The starting design is an antibody Fv directed at an acyl carrier protein from Alphaproteobacteria, and it meets this target through its heavy chain. All structures and changes in binding described here are predictions, not measurements.

Target sequence: MDKASVTQELTEIFEDVMDLDEVTLEDGTTANDIEEWDSLSHVRLIIAIERHYGIKFSNAEIESLKQFGDIVALVLTKAA

Starting design: VH: QVQLLESGGGLVQPGRSLRLSCAASGFTLSKSAMHWVRQPPGKGLEWVSGSSRSGYNIVYADSVKGRFTISRDSAKNSLHLQMNSLRVEDTALYYCAKYVIKIDADGQRKNYFDIWGQGTMVTVSS VL: AIRMTQSPSSLSASVGDRVTITCRASQSVGTILNWYQQKPGKAPNLLIYAASILQSGVPSRFSGSGSGTDFTLTISSLQPEDFATYYCQQAYRTPLTFGGGTKVEIK

Modelled complex:
């Protein structure tokens, strides 16, 4: 499982959660960059990612996520 | 290929109801944002209502809010507009349209209507 | 609601003329501004999105420019098939709003 495939999968999950047809996400993309990415949709995003990979994030891990790249890195660690 | 076909228009008296349908072919309607736009005879385009692809976000123009309801039928691959308490000013050609929402890498939005139907005429007259 | 003001409301021009249509928004819409062409008896067709990007299949004589509040559609060399009404439309914020239209007549 590599960064490119996880980035693509997370982008598709993000598009479904946010009701977007197409979004380009980079490691530095934050909730400030995307209007649809708010506190409620962030919770929905986390749940969708957990379901997709069959993993669970701790509260500390969720609190540590500041940008899209952090999510990619955490998934690579926990789903490996 | 990709097509939208509206139906259900007609002549009705004020206060009555109509239900418009929009059949999509060549794409899965449930994966697209969909909107209704109307055009009174000899006049310009006026946005009526929109539904996000999940249906979670639904918006209406103030002039129709509380009277019109947008909905989808996944089994029929169709979009609908229930129009209640019709008024003379609702007289228009009603289009359904596929709405695209894109965000590129630097956060720039590209939102637009890429596919339109041919419209169905609603005439509200006493 | 963001008001969109188009000018002129109508114009007549000869084949080969350069035609310019303007659109002003009552507040900034960034570049989230579209142009549609509508021929008599037909549905609108997308010409330009994001202020300046041509939709696939649109002839290169069409171009768009602008950002913020002021936008321009240009037809560099008017053709007989360009007889139509042109609408600008902001997609920055609901309610989505269109300009009043510009009817282009060919002499």
């Amino acid at each position: 499982m590599d960064k490119a495939s996880v980035t693509q999968e997370l982008t598709e999950i993000f598009e479904d959660v946010m009701d977007l047809d197409e979004v380009t996400l980079e490691d530095g993309t934050t909730a400030n960059d995307i209007e649809e990415w708010d506190s409620l949709s962030h919770v929905r995003l986390i749940i969708a990612i957990e379901r997709h990979y069959g993993i669970k994030f701790s509260n500390a891990e969720i609190e540590s996520l500041k940008q899209f790249g952090d999510i990619v890195a955490l998934v690579l660690t926990k789903a490996a | 290929q990709v097509q939208l076909l509206e139906s259900g228009g007609g002549l009705v008296q004020p206060g009555r109801s109509l239900r418009l349908s929009c059949a999509a072919s060549g794409f899965t309607l449930s994966k697209s944002a969909m909107h209704w736009v109307r055009q009174p005879p000899g006049k310009g385009l006026e946005w009526v209502s929109g539904s996000s692809r999940s249906g979670y976000n639904i918006v209406y123009a103030d002039s129709v809010k509380g009277r019109f309801t947008i909905s989808r039928d996944s089994a029929k691959n169709s979009l609908h507009l229930q129009m209640n308490s019709l008024r003379v000013e609702d007289t228009a050609l009603y289009y359904c349209a596929k709405y695209v929402i894109k965000i590129d890498a630097d956060g720039q939005r590209k939102n637009y209507f890429d596919i339109w139907g041919q419209g169905t005429m609603v005439t509200v007259s006493s | 609601a963001i008001r969109m003001t188009q000018s002129p409301s109508s114009l007549s021009a000869s084949v080969g003329d350069r035609v310019t249509i303007t659109c002003r928004a009552s507040q900034s819409v960034g570049t989230i501004l579209n142009w549609y062409q509508q021929k008599p008896g037909k549905a609108p067709n997308l010409l330009i999105y994001a202020a300046s990007i041509l939709q696939s299949g649109v002839p290169s004589r069409f171009s768009g420019s602008g950002s913020g509040t002021d936008f321009t559609l240009t037809i560099s060399s008017l053709q007989p098939e360009d007889f139509a009404t042109y609408y600008c439309q902001q997609a920055y914020r609901t309610p989505l709003t269109f300009g009043g239209g510009t009817k282009v007549e060919i002499k």

Residues are numbered sequentially along each chain, not by an antibody scheme. The Fv sits on an acidic stretch of the target. In CDR-H2, heavy S52 and S54 hydrogen-bond to target D19, while heavy R53 forms salt bridges with target D16 and D21. In CDR-H3, heavy I101 and I103 pair backbone to backbone with target D21, E22 and T24 and pack around target L20. Heavy K102 and R109 form salt bridges with target E22 and E36, respectively. Each candidate is compared with the parent sequence, the best design up to that point.

## Candidate 1: heavy A105P

Heavy A105 in CDR-H3 lies against target T24 and E26. With proline here, computed binding is essentially unchanged. The packing persists, a backbone hydrogen bond to target T29 appears, and heavy R53 gains contact with target E15 and L20, all without net benefit. The mutation is not kept.

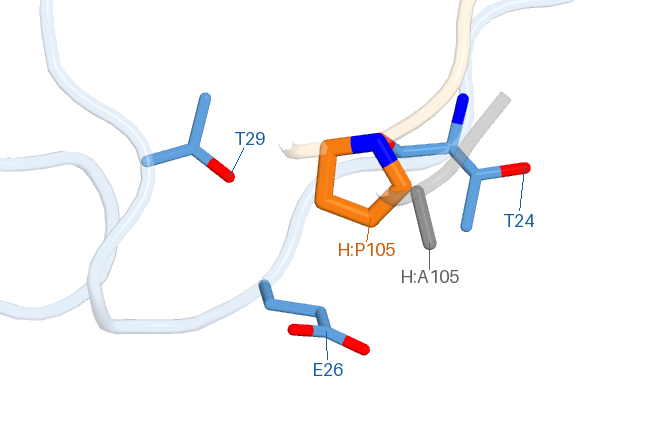
Heavy A105P with target T24, E26 and T29, showing the old side chain in gray, the new one in orange and target residues in blue. Only one of the repeated predictions is pictured each time, with dashes for its possible hydrogen bonds; the text goes by what most predictions agree on, which may be fewer bonds.

## Candidate 2: heavy I101W

Tryptophan replaces heavy I101, which packs against target L20 and makes backbone hydrogen bonds to target D21 and E22. The mutation is predicted to destabilize the complex and is rejected. No reliable pose emerges, but the indole may be too large to fit where the backbones meet.

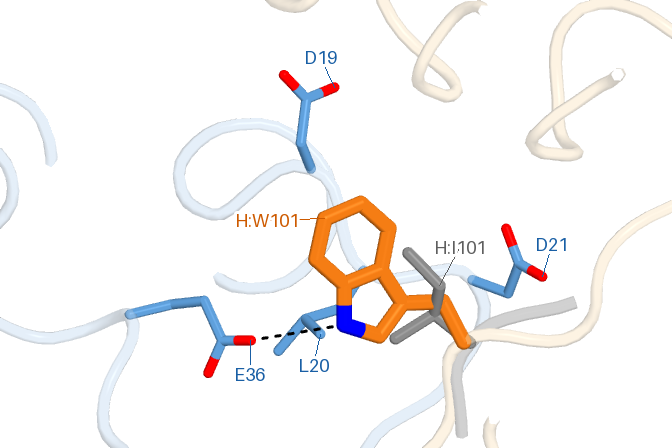
Heavy I101W with target D19, L20, D21 and E36.

## Candidate 3: heavy A105S

Serine adds a hydroxyl to heavy A105, beside target T24 and E26. The modelled interface is about as good as before, and alanine stays. Serine hydrogen-bonds to target E26 and pairs its backbone with target T24, but these bonds may merely replace ones to water.

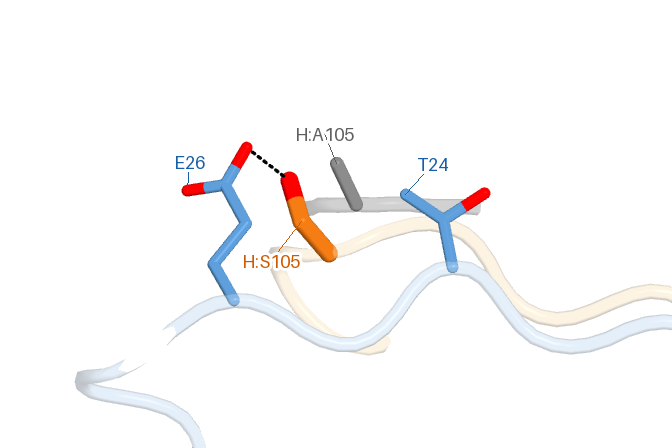
Heavy A105S with target T24 and E26.

## Candidate 4: heavy R53Y

Besides its salt bridges to target D16 and D21, heavy R53 packs on target D19 and hydrogen-bonds to the backbone of target L20. With tyrosine in its place, computed binding goes down, so arginine is retained. The pose is uncertain, though losing a positive charge among aspartates is a plausible cause.

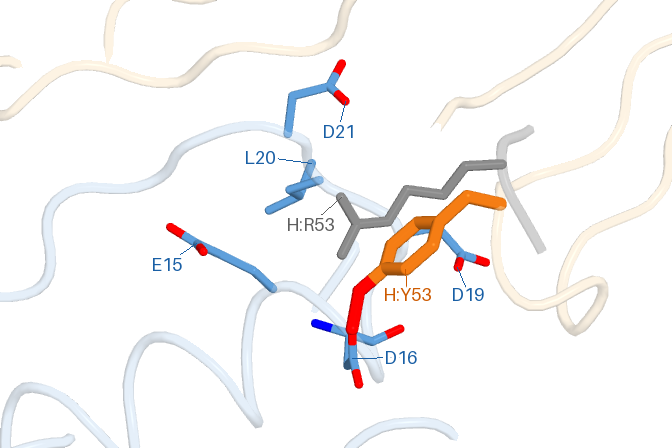
Heavy R53Y with target E15, D16, D19, L20 and D21.

## Candidate 5: heavy R109F

Heavy R109, the CDR-H3 partner of target E36, becomes phenylalanine. This is predicted to impair binding severely and is discarded. The candidate cannot be placed with confidence. An uncharged ring cannot form the salt bridge, which probably accounts for the loss.

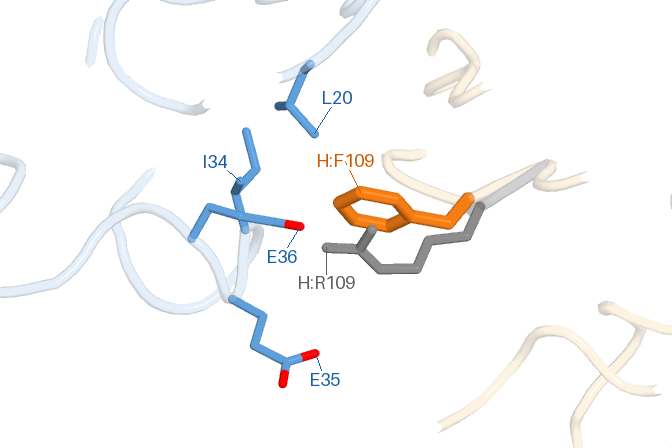
Heavy R109F, laid onto the earlier design's pose, with target L20, I34, E35 and E36.

## Candidate 6: heavy Y56W

Heavy Y56 in CDR-H2 has no persistent contact with the target. Exchanging it for tryptophan leaves predicted binding much the same. The larger ring only grazes target D19, apparently too lightly to help, and heavy I103 loses its packing on target V23. Tyrosine remains.

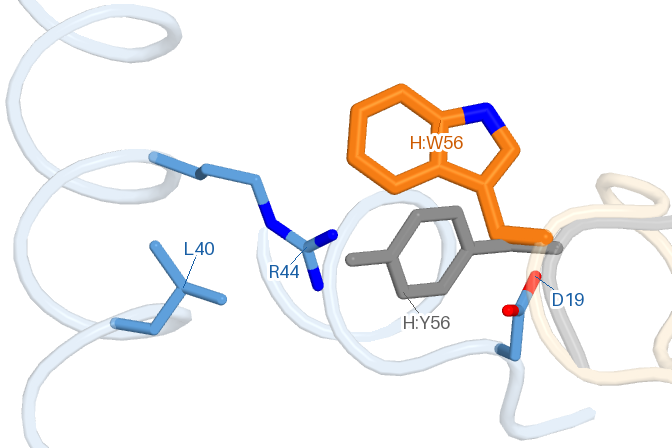
Heavy Y56W with target D19, L40 and R44.

## Candidate 7: heavy S32E

Glutamate replaces heavy S32, a CDR-H1 residue in faint contact with target D21. The modelled interface deteriorates, and the mutation is dropped. With no dependable pose to inspect, a reasonable inference is that the new carboxylate repels the nearby aspartate.

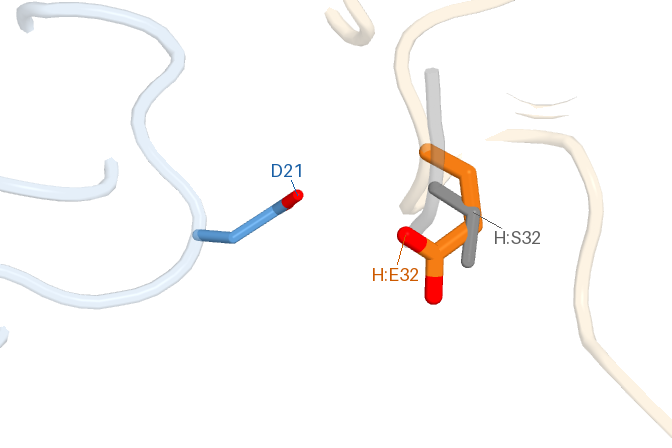
Heavy S32E with target D21.

## Candidate 8: heavy I103F

Heavy I103 nestles against target L20, V23 and I34, with its backbone bonded to target E22 and T24. Phenylalanine here is predicted to destabilize the complex and is not adopted. Its placement is unresolved, but a broad, rigid ring probably suits this aliphatic patch less well than isoleucine.

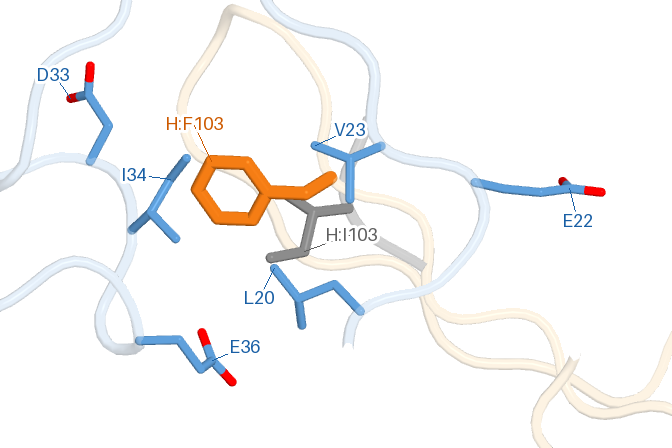
Heavy I103F with target L20, E22, V23, D33, I34 and E36.

## Candidate 9: heavy G55A

This mutation adds a methyl group at heavy G55, a CDR-H2 residue with no steady target contact. Computed binding holds level. Alanine also stays clear of the target, which suggests that the loop simply accommodates it. The parent sequence keeps glycine.

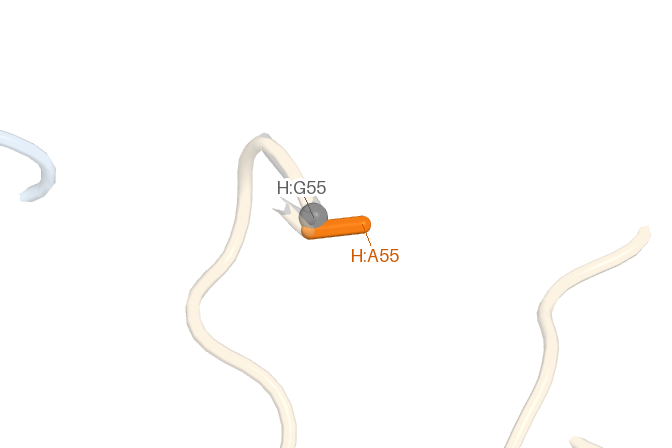
Heavy G55A, with no target residue close enough to be drawn.

## Candidate 10: heavy K31Y

Heavy K31 in CDR-H1, which only brushes target D21, becomes tyrosine. No appreciable change in binding is predicted, and lysine stays. Tyrosine touches target D21 just as lightly, so the position seems too peripheral for its charge to matter much.

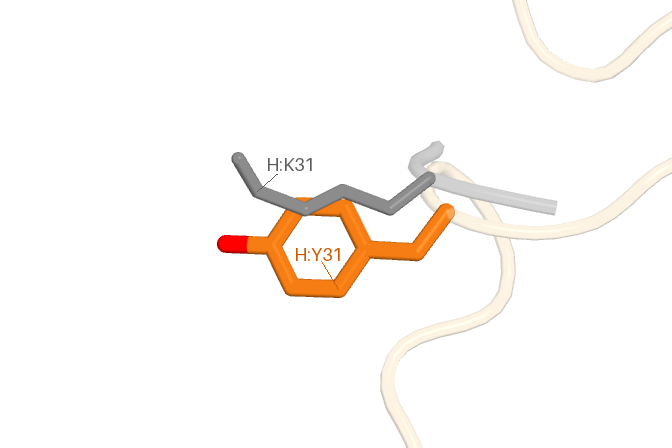
Heavy K31Y, with no target residue near enough to be shown.

## Candidate 11: heavy G107L

Leucine replaces heavy G107, a CDR-H3 residue that scarcely reaches target D33. The modelled interface improves, and this candidate becomes the parent sequence. Leucine packs against target D33, probably covering surface that glycine leaves open. Replacing glycine may also make the loop less flexible.

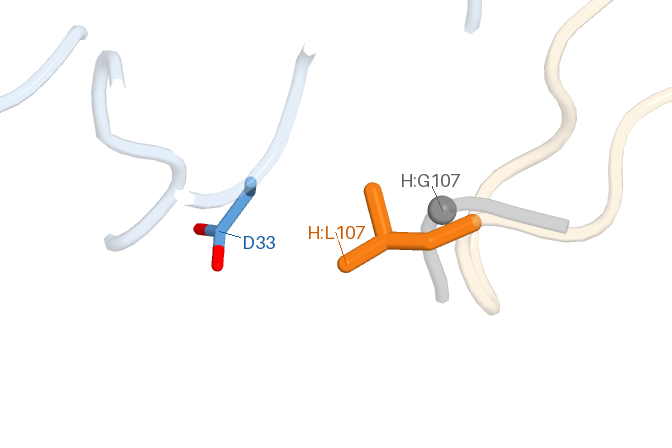
Heavy G107L with target D33.

## Candidate 12: heavy R109S

In the parent sequence, now carrying heavy L107, serine replaces the heavy R109 that pairs with target E36. Computed binding goes down sharply, and arginine is retained. No convincing pose is found. Since a small polar residue and a large aromatic one both fare so poorly, the long, positively charged side chain is probably what matters.

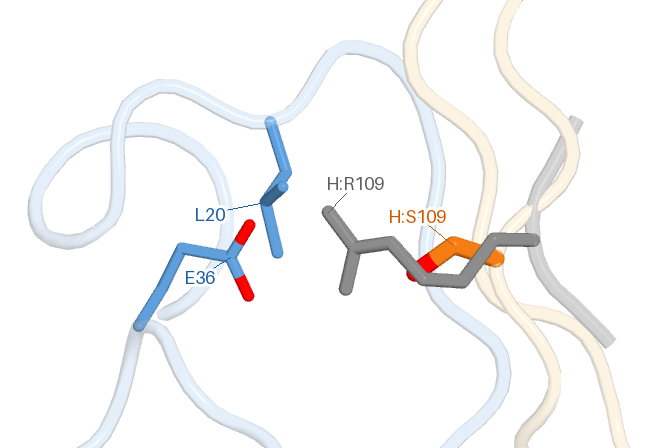
Heavy R109S with target L20 and E36.

## Candidate 13: heavy I101V

Valine shortens heavy I101, which rests on target L20 amid the backbone pairing. Predicted binding is about equal to that of the parent sequence, which stands. Valine preserves the packing and the hydrogen bonds to target D21, though not the one to target E22. Given the tryptophan result, the site appears to prefer a compact, branched side chain.

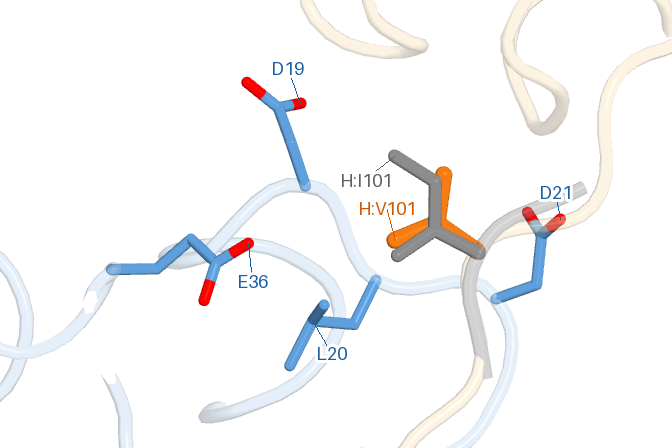
Heavy I101V with target D19, L20, D21 and E36.

## Candidate 14: heavy S54T

Heavy S54 hydrogen-bonds to target D19 through both its backbone and its hydroxyl. Threonine is predicted to impair binding and is rejected. It keeps these bonds and adds packing on target D19, so the contacts do not explain the decline.

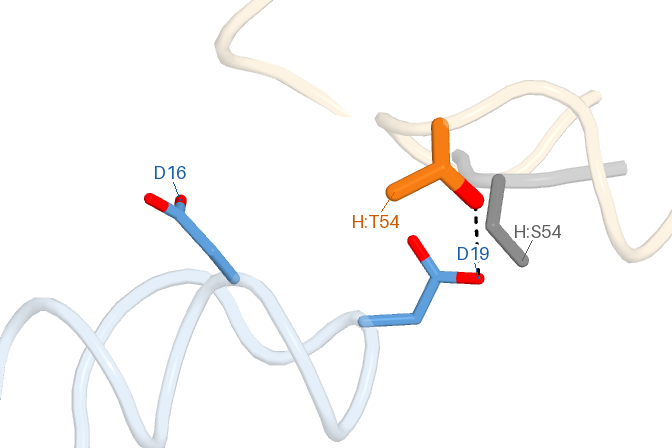
Heavy S54T with target D16 and D19.

## Candidate 15: heavy S54G

Glycine removes the heavy S54 side chain, which helps hold target D19. The modelled interface deteriorates, and serine stays. The backbone bond survives and heavy Y56 now packs on target D19, but the hydroxyl bond is gone. That loss may contribute, although threonine keeps the bond and also does worse, suggesting that serine's size matters too.

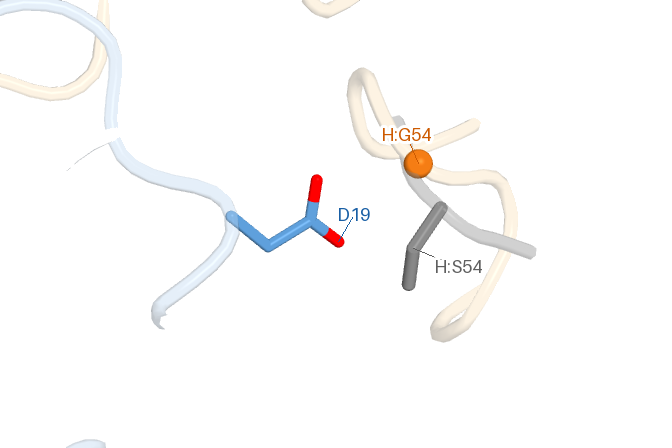
Heavy S54G with target D19.

## Candidate 16: heavy R53Y

Tyrosine again replaces heavy R53, the partner of target D16 and D21, this time alongside heavy L107. The mutation is predicted to destabilize the complex greatly and is discarded. The pose is again unreliable. The added CDR-H3 packing evidently cannot make up for the arginine, whose charge and hydrogen bonding are the likely loss.

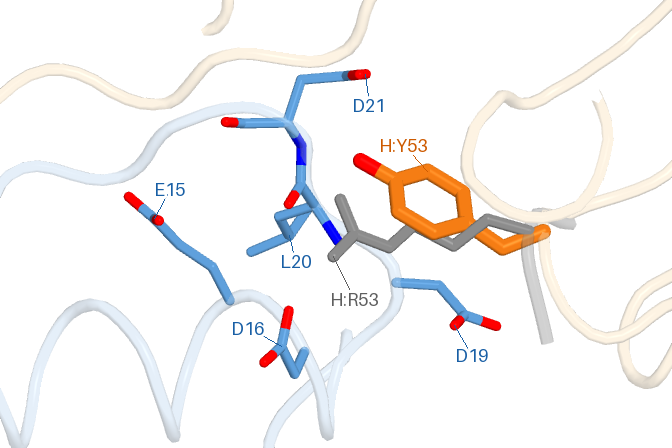
Heavy R53Y in the heavy L107 background, with target E15, D16, D19, L20 and D21.

## Candidate 17: heavy D104T

Heavy D104 in CDR-H3, in marginal contact with target T24, becomes threonine. Computed binding goes up substantially, and the mutation joins heavy G107L in the parent sequence. Threonine only grazes target E22 and T24, too little to explain the gain. More likely, it removes a negative charge next to an acidic surface, and its branched shape may favor the extended backbone here.

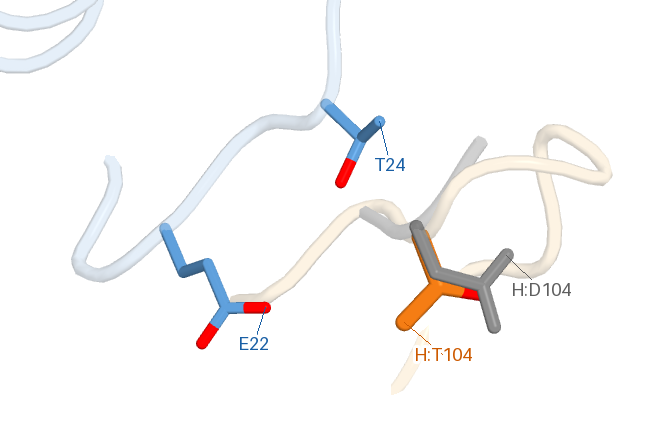
Heavy D104T with target E22 and T24.

## Candidate 18: heavy D106N

Asparagine replaces heavy D106, a CDR-H3 residue without lasting target contact. The mutation is predicted to improve binding and is carried forward. Asparagine makes no steady contact either. Because it resembles aspartate in shape but is neutral, weaker long-range repulsion from the target is a plausible explanation.

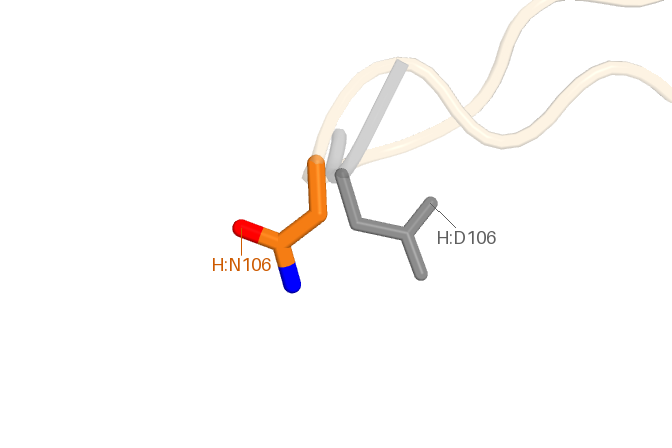
Heavy D106N, with no target residue close enough to be drawn.

## The resulting design

The best design overall carries heavy D104T, D106N and G107L, all in CDR-H3.

Final design: VH: QVQLLESGGGLVQPGRSLRLSCAASGFTLSKSAMHWVRQPPGKGLEWVSGSSRSGYNIVYADSVKGRFTISRDSAKNSLHLQMNSLRVEDTALYYCAKYVIKITANLQRKNYFDIWGQGTMVTVSS VL: AIRMTQSPSSLSASVGDRVTITCRASQSVGTILNWYQQKPGKAPNLLIYAASILQSGVPSRFSGSGSGTDFTLTISSLQPEDFATYYCQQAYRTPLTFGGGTKVEIK

Its predicted binding is far better than that of the starting design, and its interface is modelled with confidence. Most original contacts persist, though some shift. Heavy R53 keeps its salt bridge to target D16, no longer has the one to target D21, and bonds to the backbone of target E15 and L20. Heavy Y56 packs on target R44, heavy V100 on target D21 and heavy L107 on target D33.

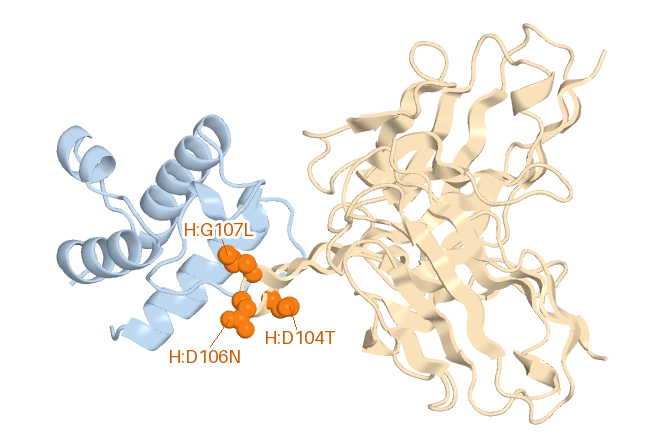
The whole final complex, with the target in pale blue, the binder in pale orange and the side chains that differ from the start as orange spheres.

## What the target wants from a binder

The predictions favor positive charges that reach the target's carboxylates, notably arginine at heavy 53 for target D16 and at heavy 109 for target E36. Heavy K102 also pairs with target E22, though it is not varied here. Target D19 is held by heavy S52 and S54, with serine preferred at 54 over both threonine and glycine. Along the paired backbones, branched aliphatic residues suit the patch around target L20: isoleucine or valine at heavy 101, and isoleucine at heavy 103. Leucine at heavy 107 adds useful packing on target D33.

The predictions disfavor replacing either arginine with the neutral residues tried, putting large aromatic rings at heavy 101 or 103, and placing acidic residues near this acidic surface. Glutamate at heavy 32 lowers computed binding, while neutral polar residues at heavy 104 and 106 raise it despite little or no direct contact. The substitutions tried at heavy 31, 55, 56 and 105 are tolerated but bring no predicted gain, even where they add hydrogen bonds.